# A nanobody interface on a Micromonospora anti-sigma factor antagonist

A valine with its backbone open to strand pairing lies at the centre of this site on an anti-sigma factor antagonist from Micromonospora. It is flanked by a helix and by a proline-rich N-terminal tail. The binder is a nanobody, and both chains are numbered sequentially, without an antibody numbering scheme. Every structure here is computed, and all binding outcomes are inferred from those models rather than measured.

Target sequence: MQLPTPGEGSGRVVLAPVGDLDIATVPGLERTLDEALGRVGLLEIVVDLSAVTFLDSTAVAALLRGAAEAVGRGATLRLIDPQPVVSRVLRITAVGRLLGLPDDHGDRPPGVADPAPWRR

Starting nanobody: QVQLVESGGGLVQPGGSLRLSCAASGRTFSEDGMNWVRQPPGKGLEWVSGISADGLILTYADSVEGRFTIIRDNDKKMVYLQMTSLKTEDTAVYYCARTNPRTGGLDYEGQGTQVTVSS

Folding the sequences together gives this model.
């Protein structure tokens, strides 16, 4: 009986970091990015930000370095589903648009709920 | 050594949703990657999704990308497969499986849970 190999059917890897991404936690993010970048047949890294509660400039720099490394390997890195505070950081730094977030994911008008993460 | 018990299957219409559960017992759950595989009627096993031991790296077969979400809870020793936008092609027996860290292959020992997608 032939058993399937994990992940062999997809060049897409999803990273799901949790909590604050800042100088204290970025080394863990970088190790996770390095692991994803080393996968054979990689075409895309998707960083799911839905569980990320805070994002500082150190973390933004780490995501940009990961994106550049992905391009160097013939792949891409994109972000999905940031929470409001993280979305603002990504909009202000212009990193959101660079890494695949829709332009209309900037600051929300007063009284408007976040877009549902399922709208892709 | 490690026992895996799948549940949550059932009959659902196309476009519907279902959440499968995998309860693990044994001492090594949090050290291993976990996976879902499925066996459609009259066919061999097909890998569906995988999740790393720490839960930070998720992978999906092309056929389920965007519709299925793998989740683990190491405290409760549970793995879940949240399925949405189900298609008749998703009809199968679903098994959860441990990634063997030495070989990279999949170890599964449960009876599986039947998912039937039919109008």
């Amino acid at each position: 009986m032939q058993l399937p190999t994990p992940g062999e059917g997809s060049g897409r890897v999803v990273l799901a970091p949790v909590g604050d991404l800042d100088i204290a936690t970025v080394p863990g993010l970088e190790r996770t990015l390095d692991e994803a970048l080393g996968r054979v047949g990689l075409l895309e890294i998707v960083v799911d930000l839905s569980a990320v509660t805070f994002l500082d400039s150190t973390a933004v720099a780490a995501l940009l370095r990961g994106a550049a490394e992905a391009v160097g390997r013939g792949a891409t890195l994109r972000l999905i589903d940031p929470q409001p505070v993280v979305s603002r950081v990504l909009r202000i730094t212009a990193v959101g648009r660079l890494l695949g977030l829709p332009d209309d994911h900037g600051d929300r008008p007063p009284g408007v709920a976040d877009p549902a993460p399922w709208r892709r | 050594q490690v026992q895996l018990v799948e549940s949550g299957g059932g009959l659902v219409q196309p476009g519907g949703s279902l959440r499968l559960s995998c309860a693990a017992s044994g001492r090594t759950f949090s050290e291993d990657g976990m996976n879902w595989v499925r066996q459609p009627p009259g066919k061999g096993l097909e890998w569906v999704s995988g999740i790393s031991a720490d839960g930070l790296i998720l992978t999906y077969a092309d056929s389920v990308e965007g519709r299925f979400t793998i989740i683990r809870d190491n405290d409760k020793k549970m793995v879940y497969l949240q399925m949405t936008s189900l298609k008749t092609e998703d009809t199968a027996v679903y098994y959860c499986a441990r990634t063997n860290p030495r070989t990279g292959g999949l170890d599964y020992e449960g009876q599986g849970t039947q998912v039937t997608v039919s109008s």

That valine is target Val14. In the starting model, binder Leu58 pairs backbones with it and binder Leu56 does the same with target Ala16, while binder Ile57 reaches toward the helix. The binder's framework residues Val37, Leu45 and Trp47 receive the tail, together with Leu106 and Tyr108 of CDR3. Each variant is built from, and compared with, the best design so far, called the parent sequence.

## The paired strand and its surroundings

The first variant carries p.Leu58Tyr, in the strand leading out of CDR2, and the prediction is a large reduction in binding. Leucine both hydrogen-bonds to the backbone of target Val14 and rests against that residue, whereas the tyrosine variant cannot be placed reliably on the target. The ring may be a poor shape for the space beside the paired strands.

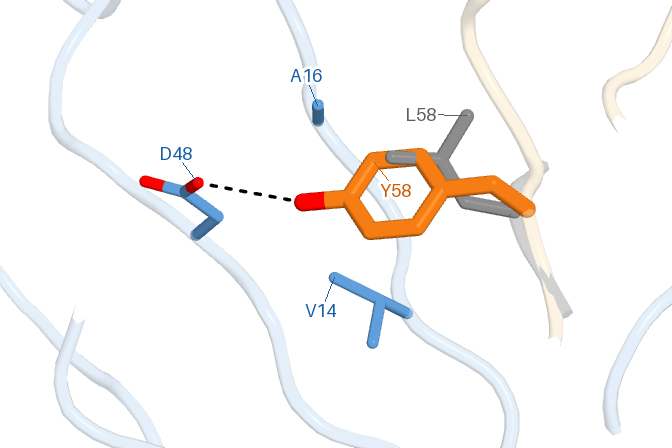
Close-up of p.Leu58Tyr with target Val14, Ala16 and Asp48, showing the old side chain in gray, the new one in orange and target residues in blue. In every panel, a dashed line is a polar contact in that particular model; the discussion ignores those that don't recur across predictions.

The p.Thr59Gln variant is predicted to associate with the target more readily than the parent sequence. Threonine touches only target Val13; glutamine keeps that contact and adds a hydrogen bond to target Arg39. Its longer side chain probably brings an acceptor within reach of the arginine, outweighing the lost packing of binder Tyr60 on target Val14. The mutation is carried forward.

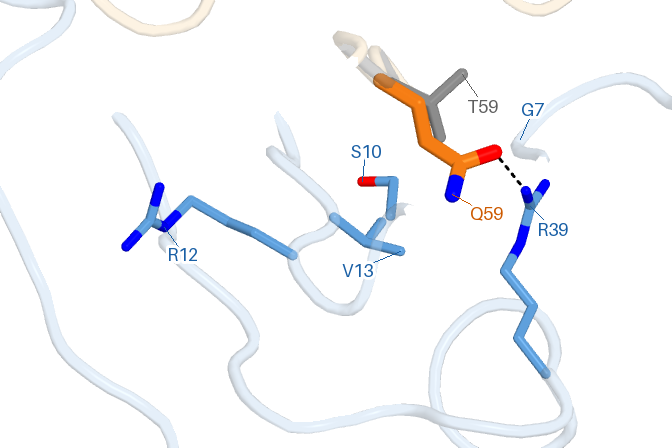
The p.Thr59Gln mutation with target Ser10, Val13 and Arg39.

With p.Ser52Asn installed in CDR2, the nanobody is expected to prove a superior binder. Serine has no lasting contact, but the longer asparagine hydrogen-bonds to Glu35 on the target helix, and binder Ile57 gains contact with target Ala36. An amide donor suits a carboxylate and plausibly steadies the loop against the helix. Asn52 joins the parent sequence.

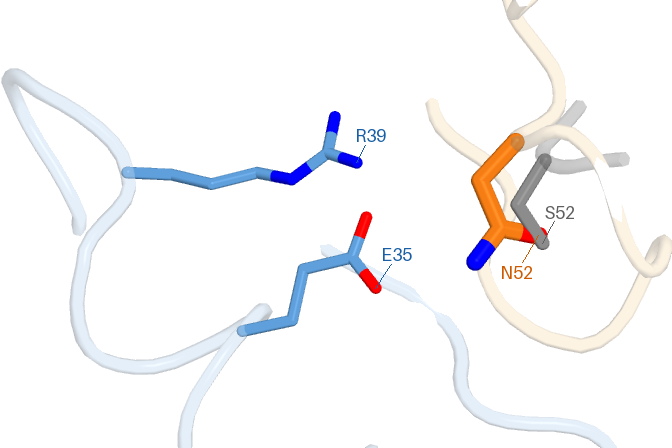
The p.Ser52Asn mutation with target Glu35 and Arg39.

With p.Gln59Thr + p.Gly105Glu in place, the modelled binder falls far short of the parent sequence. Thr59 only grazes target Val13 and Arg39, losing the hydrogen bond. In CDR3, Gly105 brushes target Pro6, while glutamate finds no steady partner. Binder Trp47 and Tyr60 also let go of target Ser10, and binder Leu106 of target Pro4. The reversion at 59 probably contributes, but the two effects cannot be separated here.

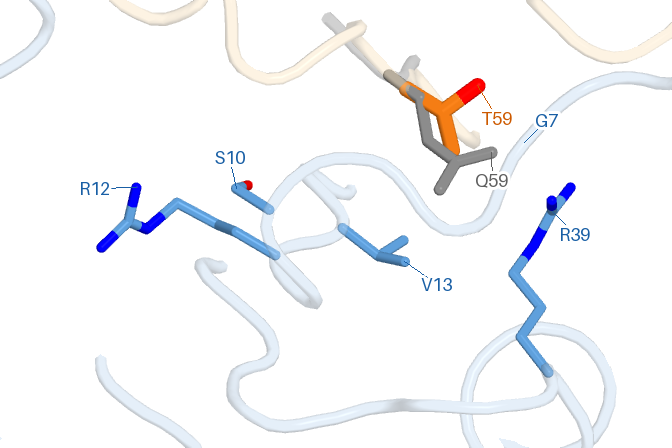
The p.Gln59Thr mutation with target Ser10, Val13 and Arg39.

Introducing p.Leu56Asp is predicted to lower binding sharply. The parent's leucine bonds to target Ala16 through the backbone, and the variant has no dependable bound arrangement. Aspartate could in principle make the same bond, so the contacts do not explain the loss in this background.

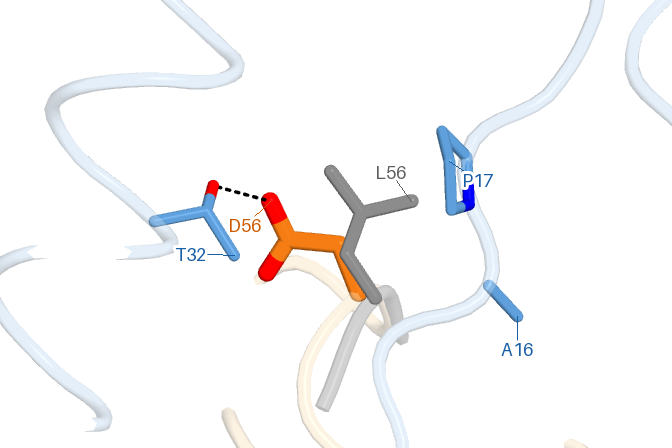
The p.Leu56Asp mutation with target Ala16, Pro17 and Thr32.

By prediction, p.Leu58Ile makes the nanobody a much looser binder than the parent sequence. The backbone bond to target Val14 survives, but the packing against it disappears, as does the contact between binder Ile57 and target Ala36. Isoleucine matches leucine in size but branches closer to the backbone, which suggests that shape matters here as well as hydrophobicity.

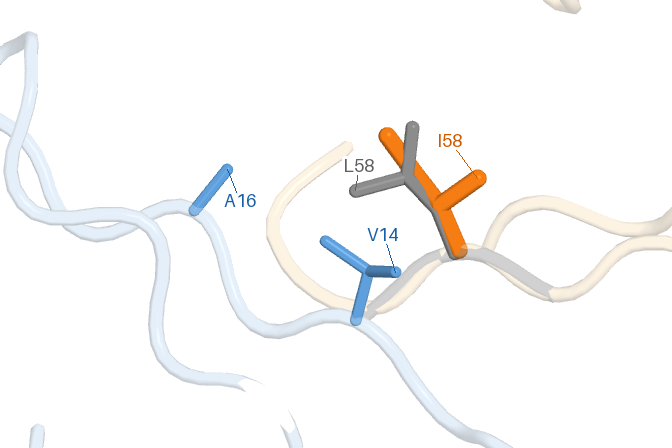
The p.Leu58Ile mutation with target Val14 and Ala16.

For p.Leu58Val + p.Gln59Asp, the prediction is greatly reduced binding. The parent residues engage target Val14, Val13 and Arg39, but no convincing complex emerges for the variant. Both side chains become shorter and may fail to reach their partners, even though aspartate complements arginine in charge. Either mutation could be responsible.

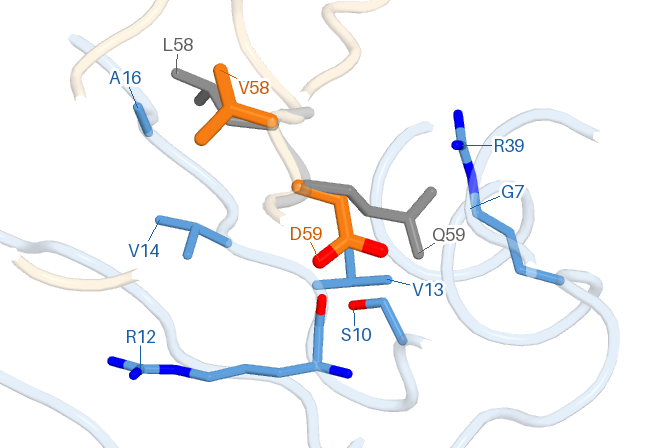
The p.Leu58Val + p.Gln59Asp variant laid onto the parent's pose, with target Val13, Val14 and Arg39.

## Between the N-terminal tail and the helix

The p.Leu106Trp variant is modelled as associating far less readily than the parent sequence. Leucine lies against target Pro4 and Pro6. Tryptophan covers these as well as target Leu3 and Thr5, while binder Trp47 loses target Ser10. The large ring may shift the tail from its preferred path, so a wider contact need not make a better interface.

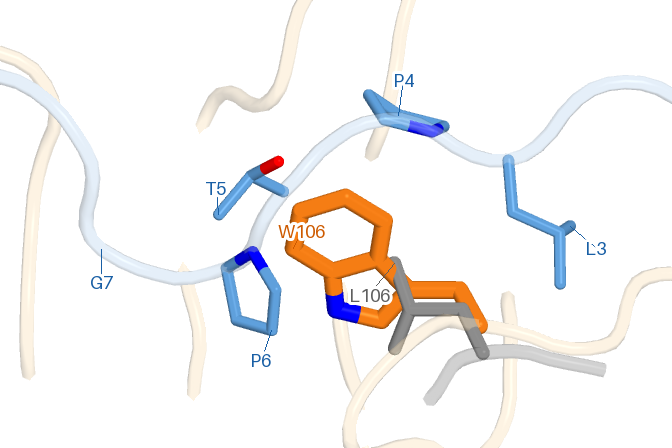
The p.Leu106Trp mutation with target Leu3, Pro4, Thr5 and Pro6.

With p.Ile57Val + p.Leu106Val installed, the nanobody is expected to be a roughly equivalent binder. Val57 keeps target Leu15, Thr32 and Glu35 but misses Ala36, and Val106 retains both tail prolines. Elsewhere, binder Asn35 meets target Pro6, binder Leu56 meets target Thr32, and binder Asp54 forms a salt bridge with target Arg31. These gains may offset the smaller side chains. The parent sequence is retained.

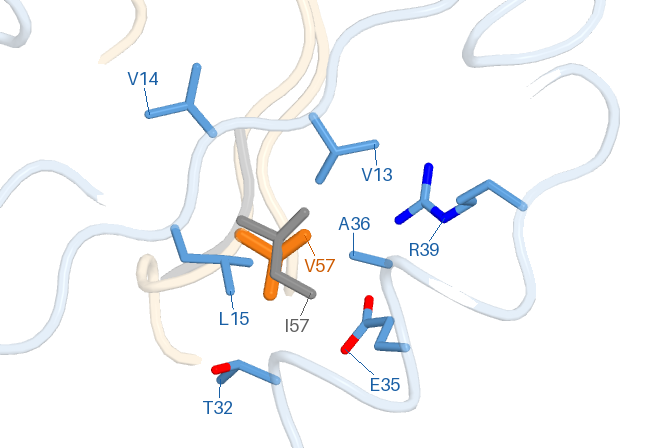
The p.Ile57Val mutation with target Leu15, Thr32, Glu35 and Ala36.

With p.Leu56Asp + p.Ile57Leu in place, the nanobody is predicted to outbind the parent sequence. Asp56 preserves the backbone bond to target Ala16 and now both touches and hydrogen-bonds to target Thr32. Leu57 keeps isoleucine's contacts with target Leu15, Thr32, Glu35 and Ala36 and extends to Val13. Binder Gln59 also gains packing on target Ser10 and a hydrogen bond to its backbone.

The same aspartate is strongly unfavorable beside Ile57, so its effect depends on its neighbor. Leucine may settle between strand and helix in a way that lets the carboxylate meet the threonine, although no variant tests p.Ile57Leu alone. Both mutations are carried forward.

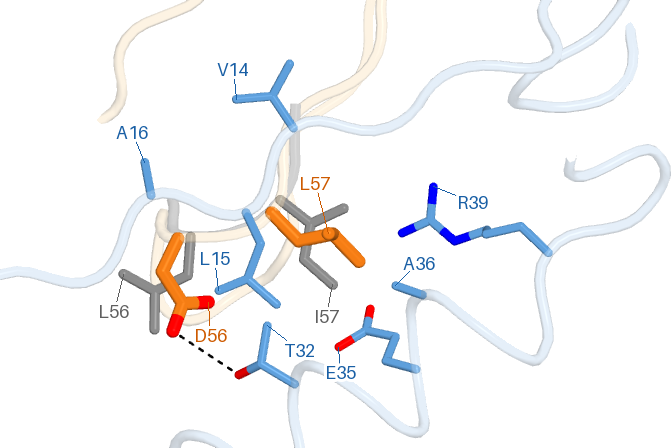
The p.Leu56Asp + p.Ile57Leu mutations with target Leu15, Ala16, Thr32, Glu35 and Ala36.

Introducing p.Asp32Ser in CDR1 is predicted to leave binding essentially intact. Neither residue makes a sustained contact with the target, which probably explains why removing the charge matters so little. The mutation is not adopted.

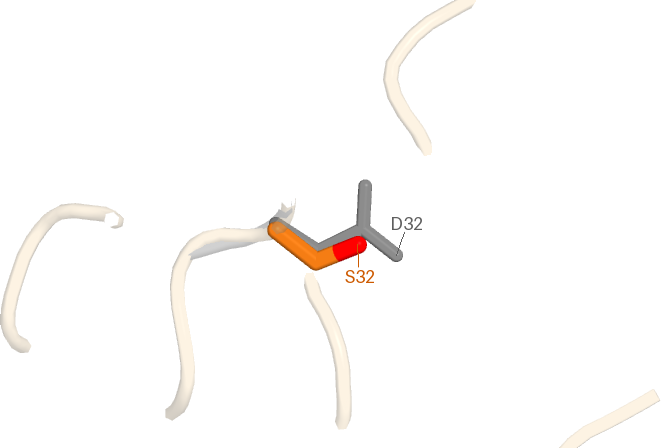
The p.Asp32Ser mutation, with no target residue near enough to be drawn.

## Side chains along the CDR2 strand

The p.Gln59Leu mutation likely gives a much looser binder than the parent sequence, according to the model. Leucine touches target Val13 and Arg39, but its side chain cannot supply glutamine's hydrogen bonds to Arg39 and the Ser10 backbone. Binder Leu57 also loses target Ala36. Nonpolar contact seems a poor substitute for the amide here.

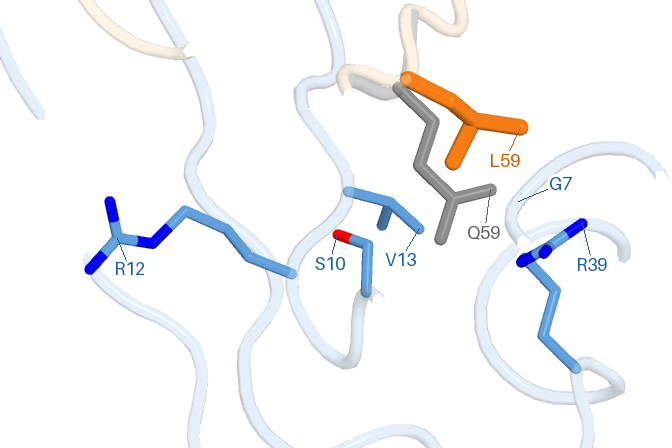
The p.Gln59Leu mutation with target Ser10, Val13 and Arg39.

For p.Leu57Phe + p.Leu106Val, the computed outcome is a large drop in binding. The parent's leucines fill the space between the target's strand and helix and cover its tail prolines, respectively; the variant yields no trustworthy complex. Since Val106 is tolerated in an earlier pairing, crowding by the phenyl ring is the likelier cause, though it is not isolated.

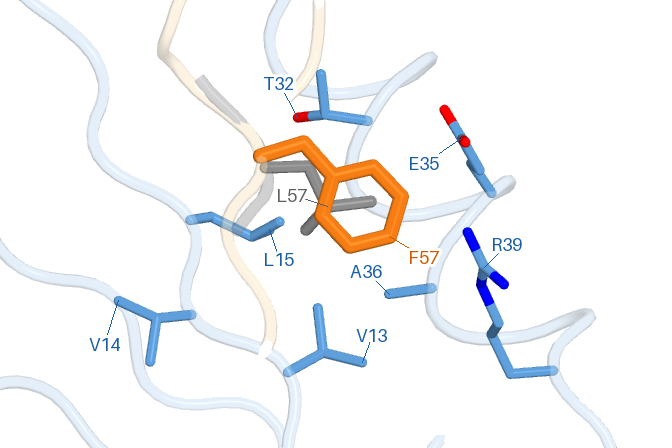
The p.Leu57Phe mutation with target Val13, Leu15, Thr32 and Ala36.

The p.Leu58Phe variant is predicted to associate much less readily than the parent sequence. Leucine's fit against target Val14 gives way to a model with no settled binding position. Phenylalanine fares like tyrosine, so the tyrosine hydroxyl is unlikely to be the main difficulty. Together with the isoleucine result, this points to a preference for leucine's particular shape.

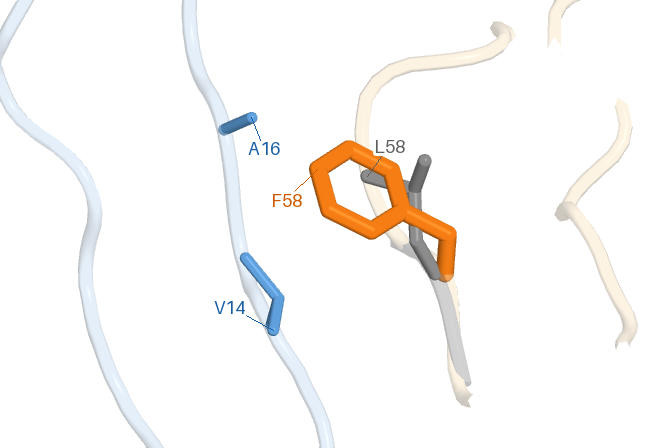
The p.Leu58Phe variant laid onto the parent's pose, with target Val14 and Ala16.

With p.Asn52Ser + p.Leu57Phe installed, the nanobody is expected to prove a far inferior binder. The pair removes the amide that bonds to target Glu35 and the leucine that spans strand and helix, and the variant cannot be positioned with confidence. Both Phe57 variants thus fare badly, consistent with limited room, but each carries a second mutation that may contribute.

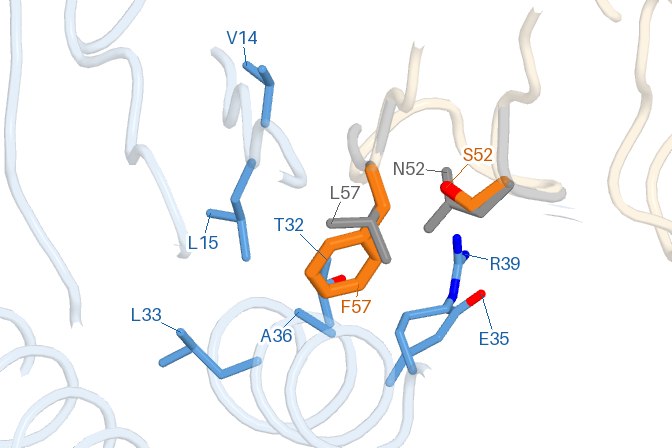
The p.Asn52Ser + p.Leu57Phe variant laid onto the parent's pose, with target Leu15, Thr32, Glu35 and Ala36.

With p.Gln59Thr in place on its own, the modelled binder underperforms the parent sequence by a wide margin. Threonine retains target Val13 but loses the hydrogen bonds to Ser10 and Arg39. The tail contacts rearrange too: binder Val37 and Leu106 pick up target Leu3, binder Val37 and Leu45 release target Pro4, and Leu45 also releases target Met1. Glutamine's reach may therefore help hold the tail in register.

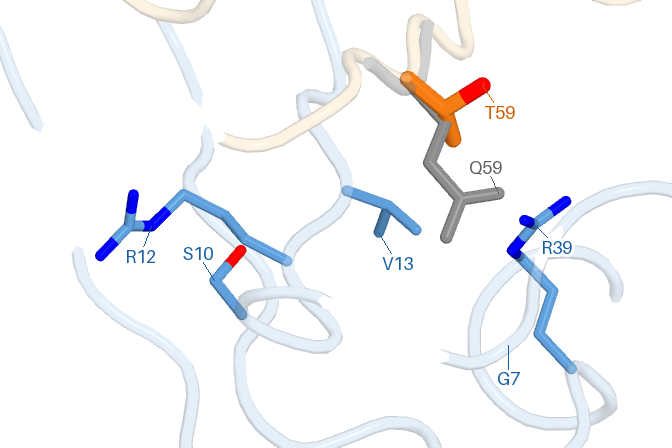
The p.Gln59Thr mutation with target Gly7, Ser10, Val13 and Arg39.

## The tail and its junction with the strand

Introducing p.Tyr108Ser at the end of CDR3 is expected to leave binding about the same. Serine touches target Leu3 just as tyrosine does, suggesting that the aromatic ring adds little at this edge of the interface. The parent sequence keeps its tyrosine.

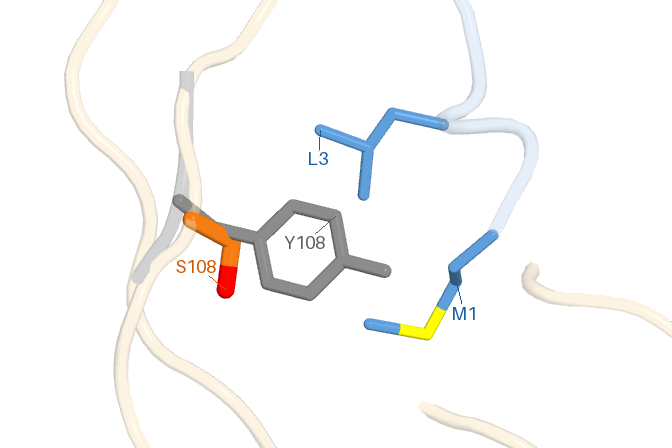
The p.Tyr108Ser mutation with target Met1 and Leu3.

In the model, p.Asn35Ile makes the nanobody a far looser binder than the parent sequence. Asparagine, on the strand following CDR1, only skims target Pro6, yet the isoleucine variant lacks a credible bound structure. So light a contact does not explain the result; a disturbance of the nanobody's own packing is one possibility.

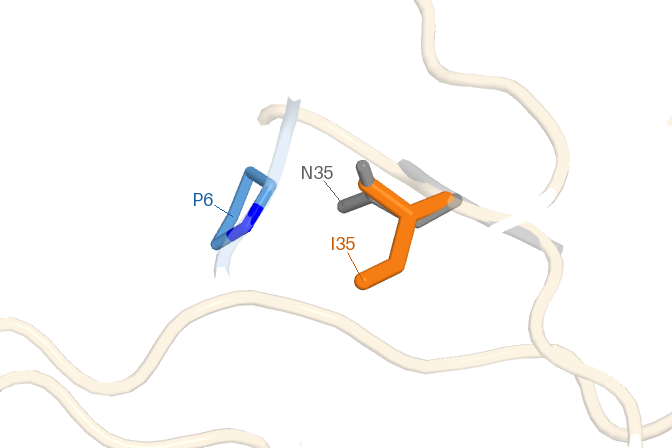
The p.Asn35Ile variant laid onto the parent's pose, with target Pro6.

For p.Gln59Glu + p.Leu106Val, the prediction is reduced binding. Glutamate rests against target Val13 and Arg39 and forms a salt bridge with the arginine, but it loses the bond to the Ser10 backbone, perhaps because it lacks an amide donor. Val106 leaves target Pro4 and Pro6 and merely brushes Leu3. The salt bridge apparently does not compensate, though the loss cannot be assigned to one mutation. Neither is kept.

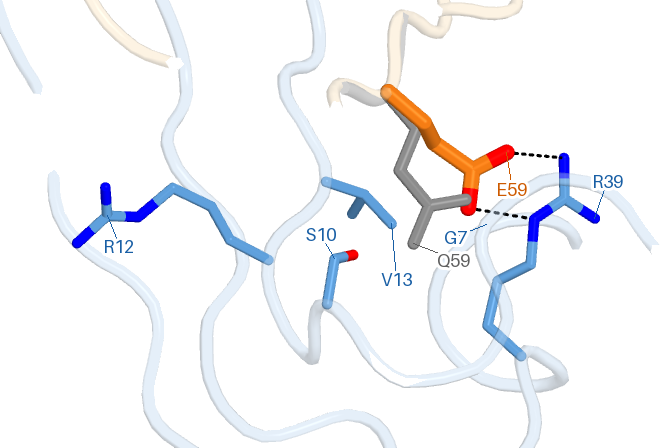
The p.Gln59Glu mutation with target Ser10, Val13 and Arg39.

## The interface as a whole

The best design carries p.Ser52Asn + p.Leu56Asp + p.Ile57Leu + p.Thr59Gln. Its interface is modelled with confidence, and it is predicted to bind far better than the starting nanobody.

Final sequence: QVQLVESGGGLVQPGGSLRLSCAASGRTFSEDGMNWVRQPPGKGLEWVSGINADGDLLQYADSVEGRFTIIRDNDKKMVYLQMTSLKTEDTAVYYCARTNPRTGGLDYEGQGTQVTVSS

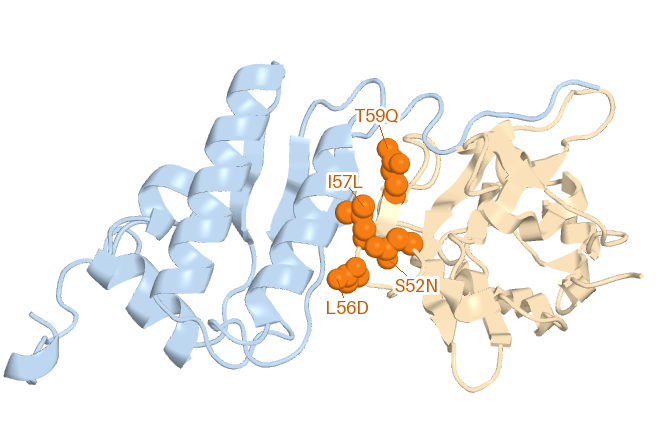
The whole final complex, with the target in pale blue, the binder in pale orange and the side chains that differ from the start as orange spheres.

The predictions favor a binder whose positions 56 and 58 pair backbones with target Ala16 and Val14, with leucine at 58 lying against the valine. At 57 they favor a medium aliphatic side chain between strand and helix, best as leucine combined with an Asp56 that bonds to target Thr32. Around this core they favor amides: Asn52 for target Glu35, and Gln59 to link target Arg39 with the Ser10 backbone. Binder Tyr60 adds a backbone bond to target Ser10, and binder Glu65 a salt bridge to target Arg12. The tail prolines rest on an aliphatic residue at binder position 106 and on the unvaried Val37, Leu45 and Trp47, while binder positions 32 and 108 each accept serine.

The predictions disfavor aromatic or beta-branched residues at 58, the tested replacements for the amide at 59, tryptophan at 106, isoleucine at 35, aspartate at 56 beside Ile57, and probably phenylalanine at 57. Across this site, they reward closely fitting aliphatic side chains bordered by well-placed hydrogen bonds more than added bulk.